The binder covers one helix of its target, a ParA family protein from Tardiphaga, along with the loop that follows it and a second loop rich in small and polar residues.

Target sequence: MSTFILVGSKGGAGRSASGVVLATGLAAIGLRPLHLQLTLSGIRPVIALAEDVPFSTTWLPEETATPDAIRRAIEAHPECRTVVIDMTRRTVWDLALNDPRAAVLLPMRRAAHEIETAVQDYRDYFVHRTQVGASHHSRPRSICLLPITWPEELSAGDIASKIARFDPAGSKSTAPSLLMPGIPELSRDDLDDLINGSKFCCSRIINDAAINIARAATQLIR

Starting design, an 85-residue minibinder: MSEEEIKELEEMAEDMAFDLLHVMIVILEKKGEPEKAKELSDLFDNDPKKFVEVFQEQYKRVKKDFMLPTRKLYDLWMEVEKKLS

Predicted complex (target, then binder):
């Protein structure tokens, strides 16, 4: 089962919608996703999904969301072919360390602090791999930055050039990978429909972007 | 060794080196030496044999900043590089 782990999707308009957009796209291409949201204990899920979303939904309290608890929640949905694990922290990325069908996605808006944080998370993922003894298993590396609300006309190379200002040690091989085309700017109405709506509604522009993002994400883990 | 065995060792060495390079980048940047991190990154792309030599020089200098499991990975990487030489 293909698994996409969103690290750093908490907070900020647009970032909170990134997992919902990915799940929408996965559903549109027939991959029957489960959207699994981590929540704080005693607090309602941050993402309020309509009952008629085109994908399966569940949630777990973050403080009890061990790798085994997440796997059990996924196994409770045997109809699903893909999983989007949303509203996560770094501790969840251990699921990707030895799973060739798992990928980590790091949402990043075009702001200096978000670029710096995403680049640091990218490097710290590899640091963590070496600390837990995962590095010598010869598994594919599946971690990418996910551009949020970057101008649509920017290529991967254009975005990489802007990121390079925050990654002085980066080279062709070591610069963080990008998942393109990224998530476009979402209107307030789009955000309300995606993460605060009682009825699922998704504009044509968002559906097209979701499909393109889902296709790109599945290439990471083929 | 067979050609298949050599290829597997080369891929394993490259994967270990890539992970170790990311750790070295983090360490060198924390020490205020981003230019040395960039040199290693460029050598990884352009001159693998010199990459190993320069990495070893930097490692001797900053070994204490590596966590023990990461130092064990370095030792394994060196064993694989020796078999390939």

All structures and binding outcomes here are computed, with nothing measured by experiment. Every mutation is in the binder, and residues numbered above 100 belong to the target.

## Variant 1: Asp19 and Ile25

What happens with Asp19→Asn + Ile25→Gln, which put amides on binder helix 1?

Prediction: The variant greatly underperforms the starting design in silico. Asp19 forms a salt bridge with target Arg129 and a hydrogen bond with Ser135, and neutral Asn keeps neither. Gln25 bonds to the Ala169 backbone but gives up isoleucine's packing against Arg123 and Thr174. Either loss could matter.

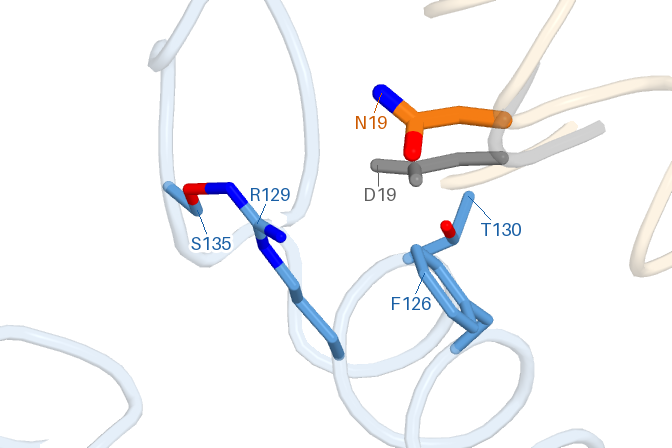
Asp19→Asn, with the old side chain gray, the new one orange, and target Phe126, Arg129, Thr130 and Ser135 blue. Each close-up shows one of several predicted models, with close polar atoms joined by dashes; the text counts only contacts that most of the models share.

## Variant 2: Phe18 and His22

How does helix 1 fare with smaller side chains, Phe18→Asp + His22→Val?

Prediction: This is expected to reduce affinity sharply. Both original rings rest against target Phe126 and Thr174, and His22 hydrogen-bonds to Arg123. The variant has no reliable placement, perhaps because Asp brings charge beside Phe126 and valine's side chain cannot hydrogen-bond.

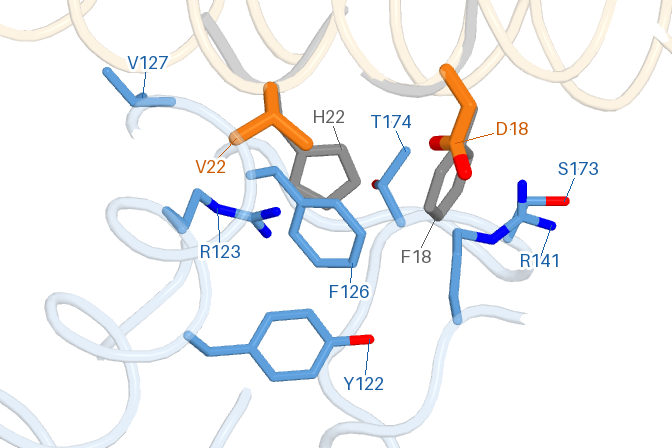
Phe18→Asp + His22→Val, overlaid on the earlier pose near target Arg123, Phe126 and Thr174.

## Variant 3: Phe18 and Leu21

What if Phe18→His + Leu21→Arg make helix 1 more polar?

Prediction: Binding is far less likely, by the model. Phe18 originally touches target Phe126, Arg141, Ser173 and Thr174, while Leu21 leans on Thr174. A long, charged arginine may fit poorly there, but the new pose is too uncertain to tell.

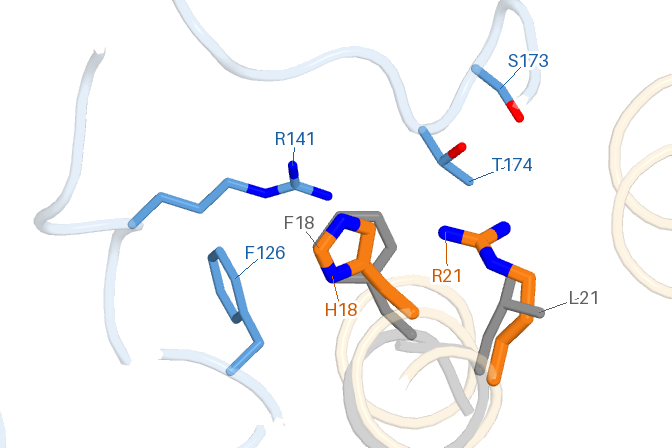
Phe18→His + Leu21→Arg beside target Phe126, Arg141, Ser173 and Thr174.

## Variant 4: His22 and Asp45

Do the aromatic replacements His22→Phe + Asp45→Tyr help or hurt?

Prediction: They are predicted to impair binding severely, and no dependable pose emerges. Phe cannot reproduce histidine's bond to target Arg123. On helix 2, Asp45 hydrogen-bonds to Ser171, Ser173 and the loop's backbone, a compact network that tyrosine probably cannot maintain.

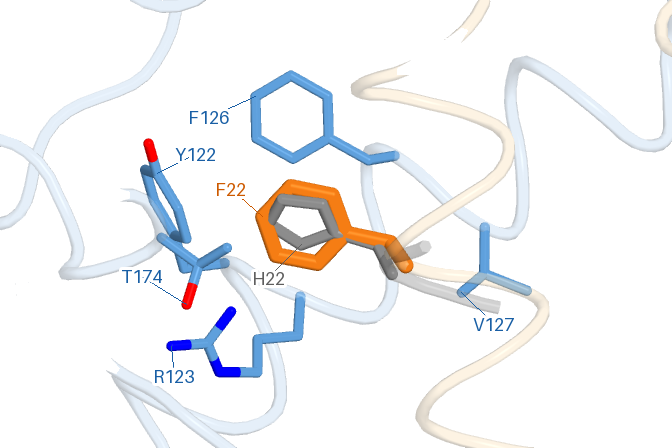
His22→Phe among target Tyr122, Arg123, Phe126, Val127 and Thr174.

## Variant 5: His22 and Met67

What follows from the polar replacements His22→Asn + Met67→Glu?

Prediction: The pair outperforms the start in silico and is carried forward as the best design so far. The smaller Asn22 preserves the hydrogen bond to target Arg123 and the contact with Phe126. Glu67, in a binder loop, lies against Gln131 as Met did. Elsewhere, Asp15 gains packing on Pro140, and Ser41 replaces Ile25 in packing on Thr174. These modest shifts do not reveal which mutation helps.

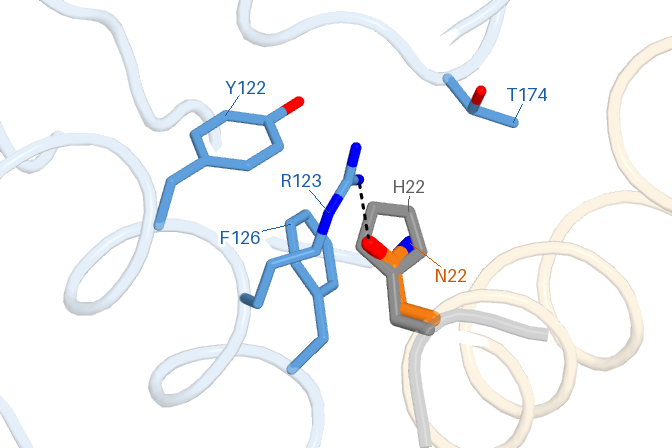
His22→Asn beside target Tyr122, Arg123, Phe126 and Thr174.

## Variant 6: Ile25 and Thr70

How does the interface respond to added bulk, Ile25→Phe + Thr70→Arg?

Prediction: Expected affinity falls well below that of the best design so far. Ile25 sits against target Arg123 and Ala169, and Thr70 on helix 4 hydrogen-bonds to Thr130. Larger side chains may crowd these sites, though the variant cannot be placed with confidence.

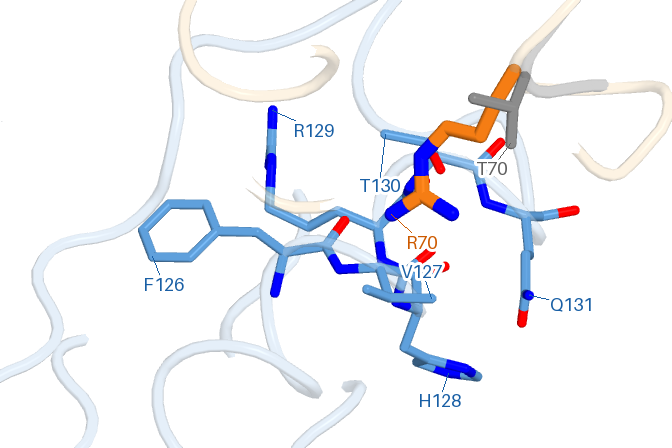
Thr70→Arg, overlaid on the earlier pose near target Val127, Thr130 and Gln131.

## Variant 7: Phe18 and Leu73

What do rings with polar groups bring in Phe18→His + Leu73→Tyr?

Prediction: Together they are predicted to improve binding, and both join the best design so far. His18 retains packing on target Phe126 and trades contact with Thr174 for a hydrogen bond to the Ser173 backbone. On helix 4, Tyr73 keeps leucine's contact with Thr130 but not Ser135, while Glu67 gains a bond to Gln131.

His18 also appears in variant 3, which casts suspicion on Arg21 there, although the backgrounds differ and neither variant tests His18 alone.

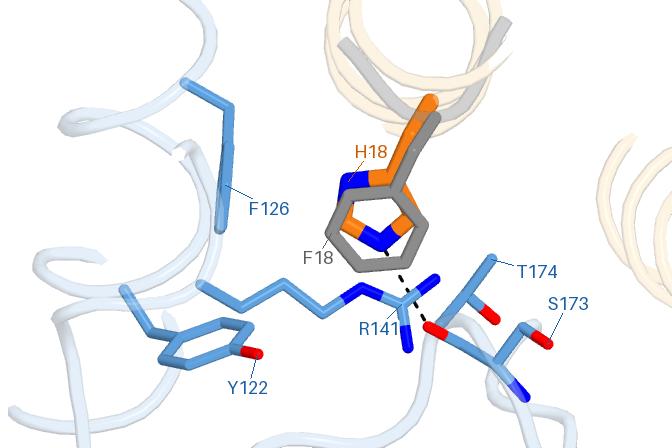
Phe18→His beside target Phe126, Arg141, Ser173 and Thr174.

## Variant 8: Ser41 and Pro69

Where does a more hydrophobic surface, Ser41→Leu + Pro69→Leu, lead?

Prediction: The variant is much less likely to bind, by the model, and its position is unresolved. Ser41 on helix 2 hydrogen-bonds to target Thr174 and the Ala169 backbone, where leucine offers no hydroxyl and may be too large. Replacing Pro69 could also disturb helix 4's contact with Gln131.

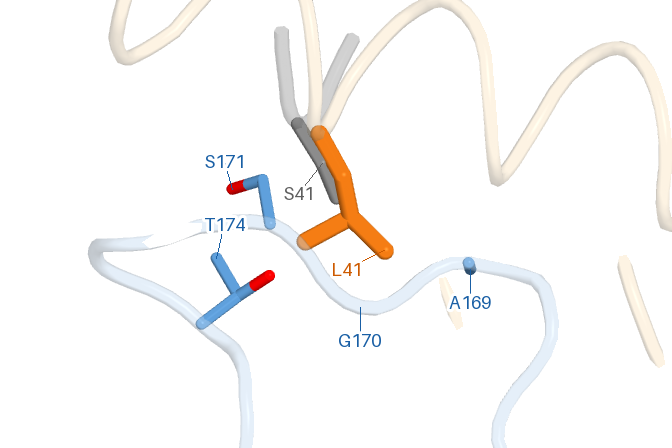
Ser41→Leu, overlaid on the earlier pose near target Ala169, Gly170, Ser171 and Thr174.

## Variant 9: Glu67 and Tyr73

What is the effect of Glu67→Trp + Tyr73→Phe, in and around helix 4?

Prediction: The pair underperforms by a wide margin in silico. Trp67 touches target Gln131 without glutamate's hydrogen bond, and Phe73 has no lasting contact with Thr130. The binder shifts, and helix 1 loses packing on Pro140 and Arg129, suggesting that this region helps position the rest.

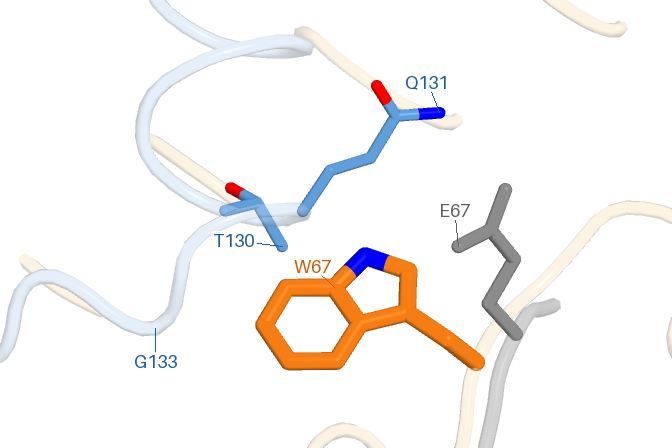
Glu67→Trp near target Thr130, Gln131 and Gly133, with the old binder overlaid on the new pose.

## Variant 10: Glu29 and Asp45

What comes of replacing acidic residues through Glu29→Arg + Asp45→Leu?

Prediction: A large loss of affinity is expected, with no trustworthy pose. Glu29 on helix 1 lies near target Asp167, so reversing its charge might relieve repulsion. However, leucine cannot make Asp45's hydrogen bonds to the target loop, a loss that plausibly outweighs any benefit.

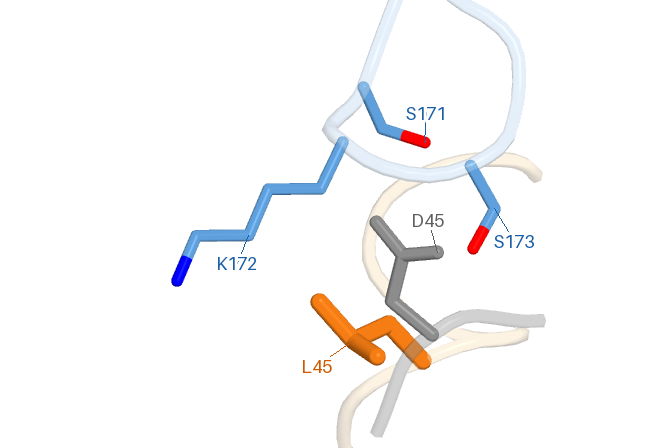
Asp45→Leu, overlaid on the earlier pose near target Ser171, Lys172 and Ser173.

## Variant 11: Asp15 and Leu21

How does a less negative helix 1 perform, with Asp15→Asn + Leu21→Arg?

Prediction: Modelled binding is strongly impaired. Asp15 rests on target Pro140 and Leu21 on Thr174, but the new contacts are uncertain. Arg21 again accompanies a steep decline, which hints at a poor fit without clearing Asn15.

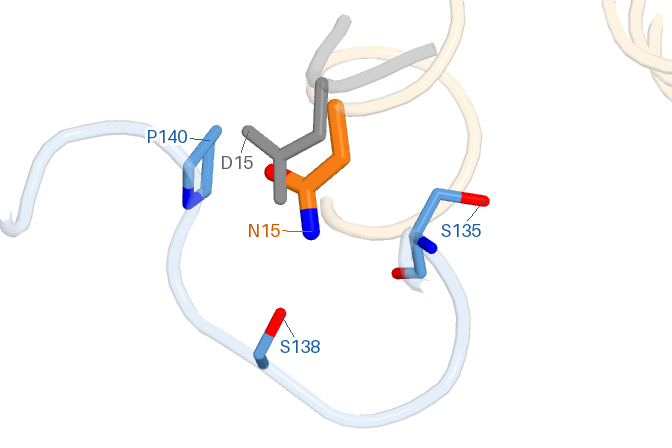
Asp15→Asn, overlaid on the earlier pose near target Ser135, Ser138 and Pro140.

## Variant 12: Asn22 and Tyr73

What if helices 1 and 4 exchange side chains through Asn22→Tyr + Tyr73→Asn?

Prediction: The swap is expected to reduce affinity greatly and yields no convincing pose. Tyr may be too bulky to preserve Asn22's bond to target Arg123, while Asn73 may be too short to reach Thr130.

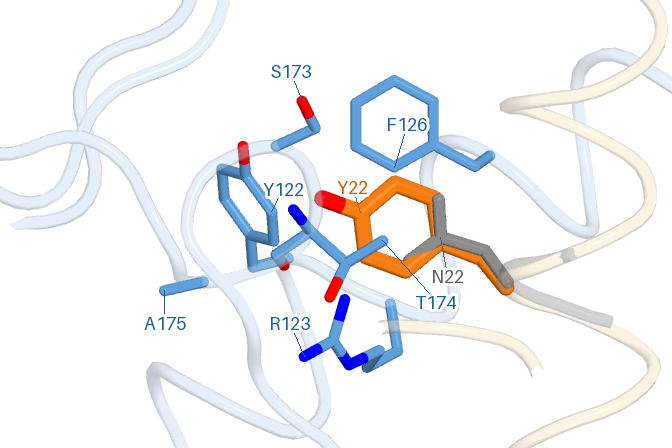
Asn22→Tyr, overlaid on the earlier pose near target Arg123, Phe126 and Thr174.

## Variant 13: Ile25 and Ser41

How much difference do the chemically similar Ile25→Leu + Ser41→Thr make?

Prediction: They underperform heavily in silico. Leu25 only grazes target Arg123 and Ala169 and loses Thr174. Thr41 keeps the bond to Ala169 but drops those to Ser171 and Thr174. Side-chain branching appears to matter beside this loop, even when polarity is preserved.

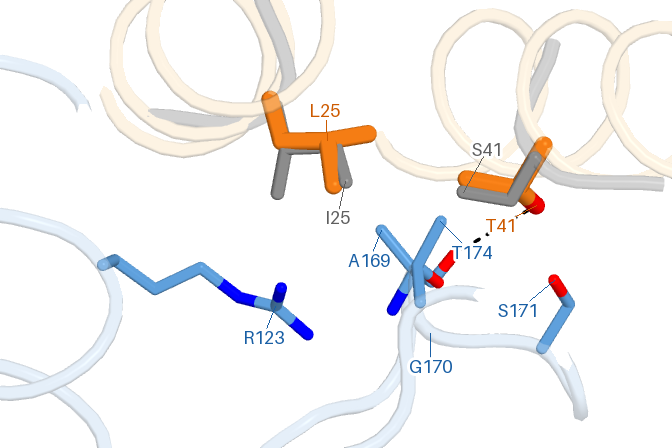
Ile25→Leu + Ser41→Thr beside target Arg123, Ala169, Ser171 and Thr174.

## Variant 14: Val23 and Pro69

How does the target helix receive the more polar Val23→Asn + Pro69→Asp?

Prediction: The model makes binding far less likely and settles on no clear arrangement. Val23 on helix 1 nestles against target Val127 and Thr130, and Pro69 against Gln131. Polar replacements may pay a cost for shedding water at these packing sites.

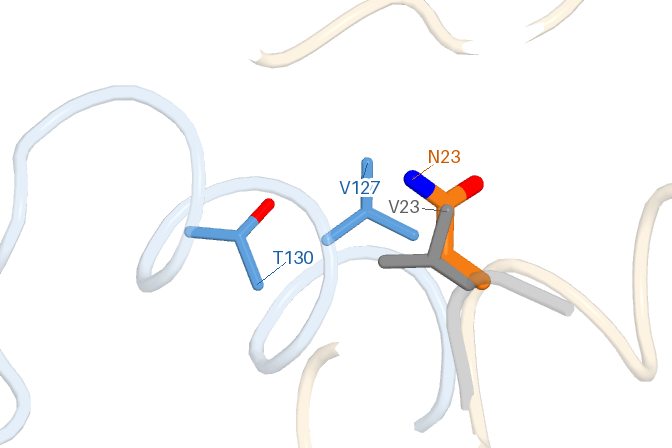
Val23→Asn, overlaid on the earlier pose near target Val127 and Thr130.

## Variant 15: Met16 and Tyr73

What results from Met16→Ser + Tyr73→Lys, on helices 1 and 4?

Prediction: These mutations are predicted to impair binding substantially. Neither Met16 nor Ser16 contacts the target consistently. Lys73 still touches Thr130 but brings positive charge near target Arg129, a likely source of repulsion. Asp19's packing on Arg129 and Glu67's bond to Gln131 also disappear.

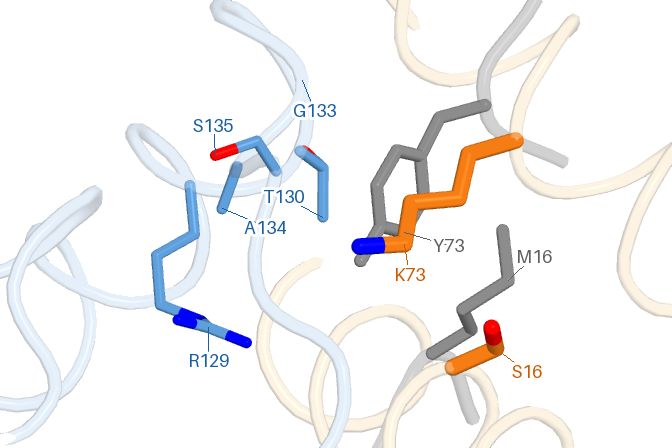
Met16→Ser + Tyr73→Lys with target Arg129, Thr130 and Ser135.

## What this target wants

The overall best is variant 7, which carries Phe18→His + His22→Asn + Met67→Glu + Leu73→Tyr. It far outperforms the start in silico, and its interface is predicted with confidence.

Final sequence: MSEEEIKELEEMAEDMAHDLLNVMIVILEKKGEPEKAKELSDLFDNDPKKFVEVFQEQYKRVKKDFELPTRKYYDLWMEVEKKLS

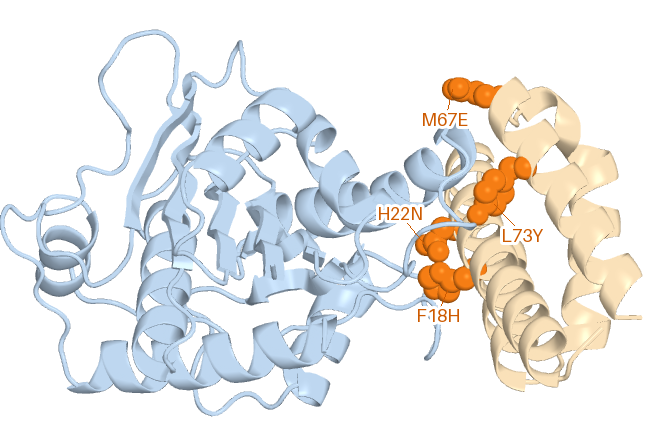
The final complex, with the target pale blue, the binder pale orange and the mutated side chains as orange spheres.

Because mutations come in pairs, preferences at single positions are inferences. Along the target helix, the predictions favor compact hydrogen-bonding residues beside Phe126: His18 reaching Ser173 and Asn22 reaching Arg123. They also favor acidic Asp19 opposite Arg129 and nonpolar Val23 on Val127, with Glu67 and Pro69 at Gln131, and Thr70 and Tyr73 at Thr130.

At the target loop from Ala169 to Thr174, they favor aliphatic Leu21 and Ile25 for packing, and short, polar Ser41 and Asp45 for hydrogen bonds. They argue against large aromatics at position 22, positive charge at 21 or 73, hydrophobic replacements at 41 or 45, and even small changes of shape made together at 25 and 41.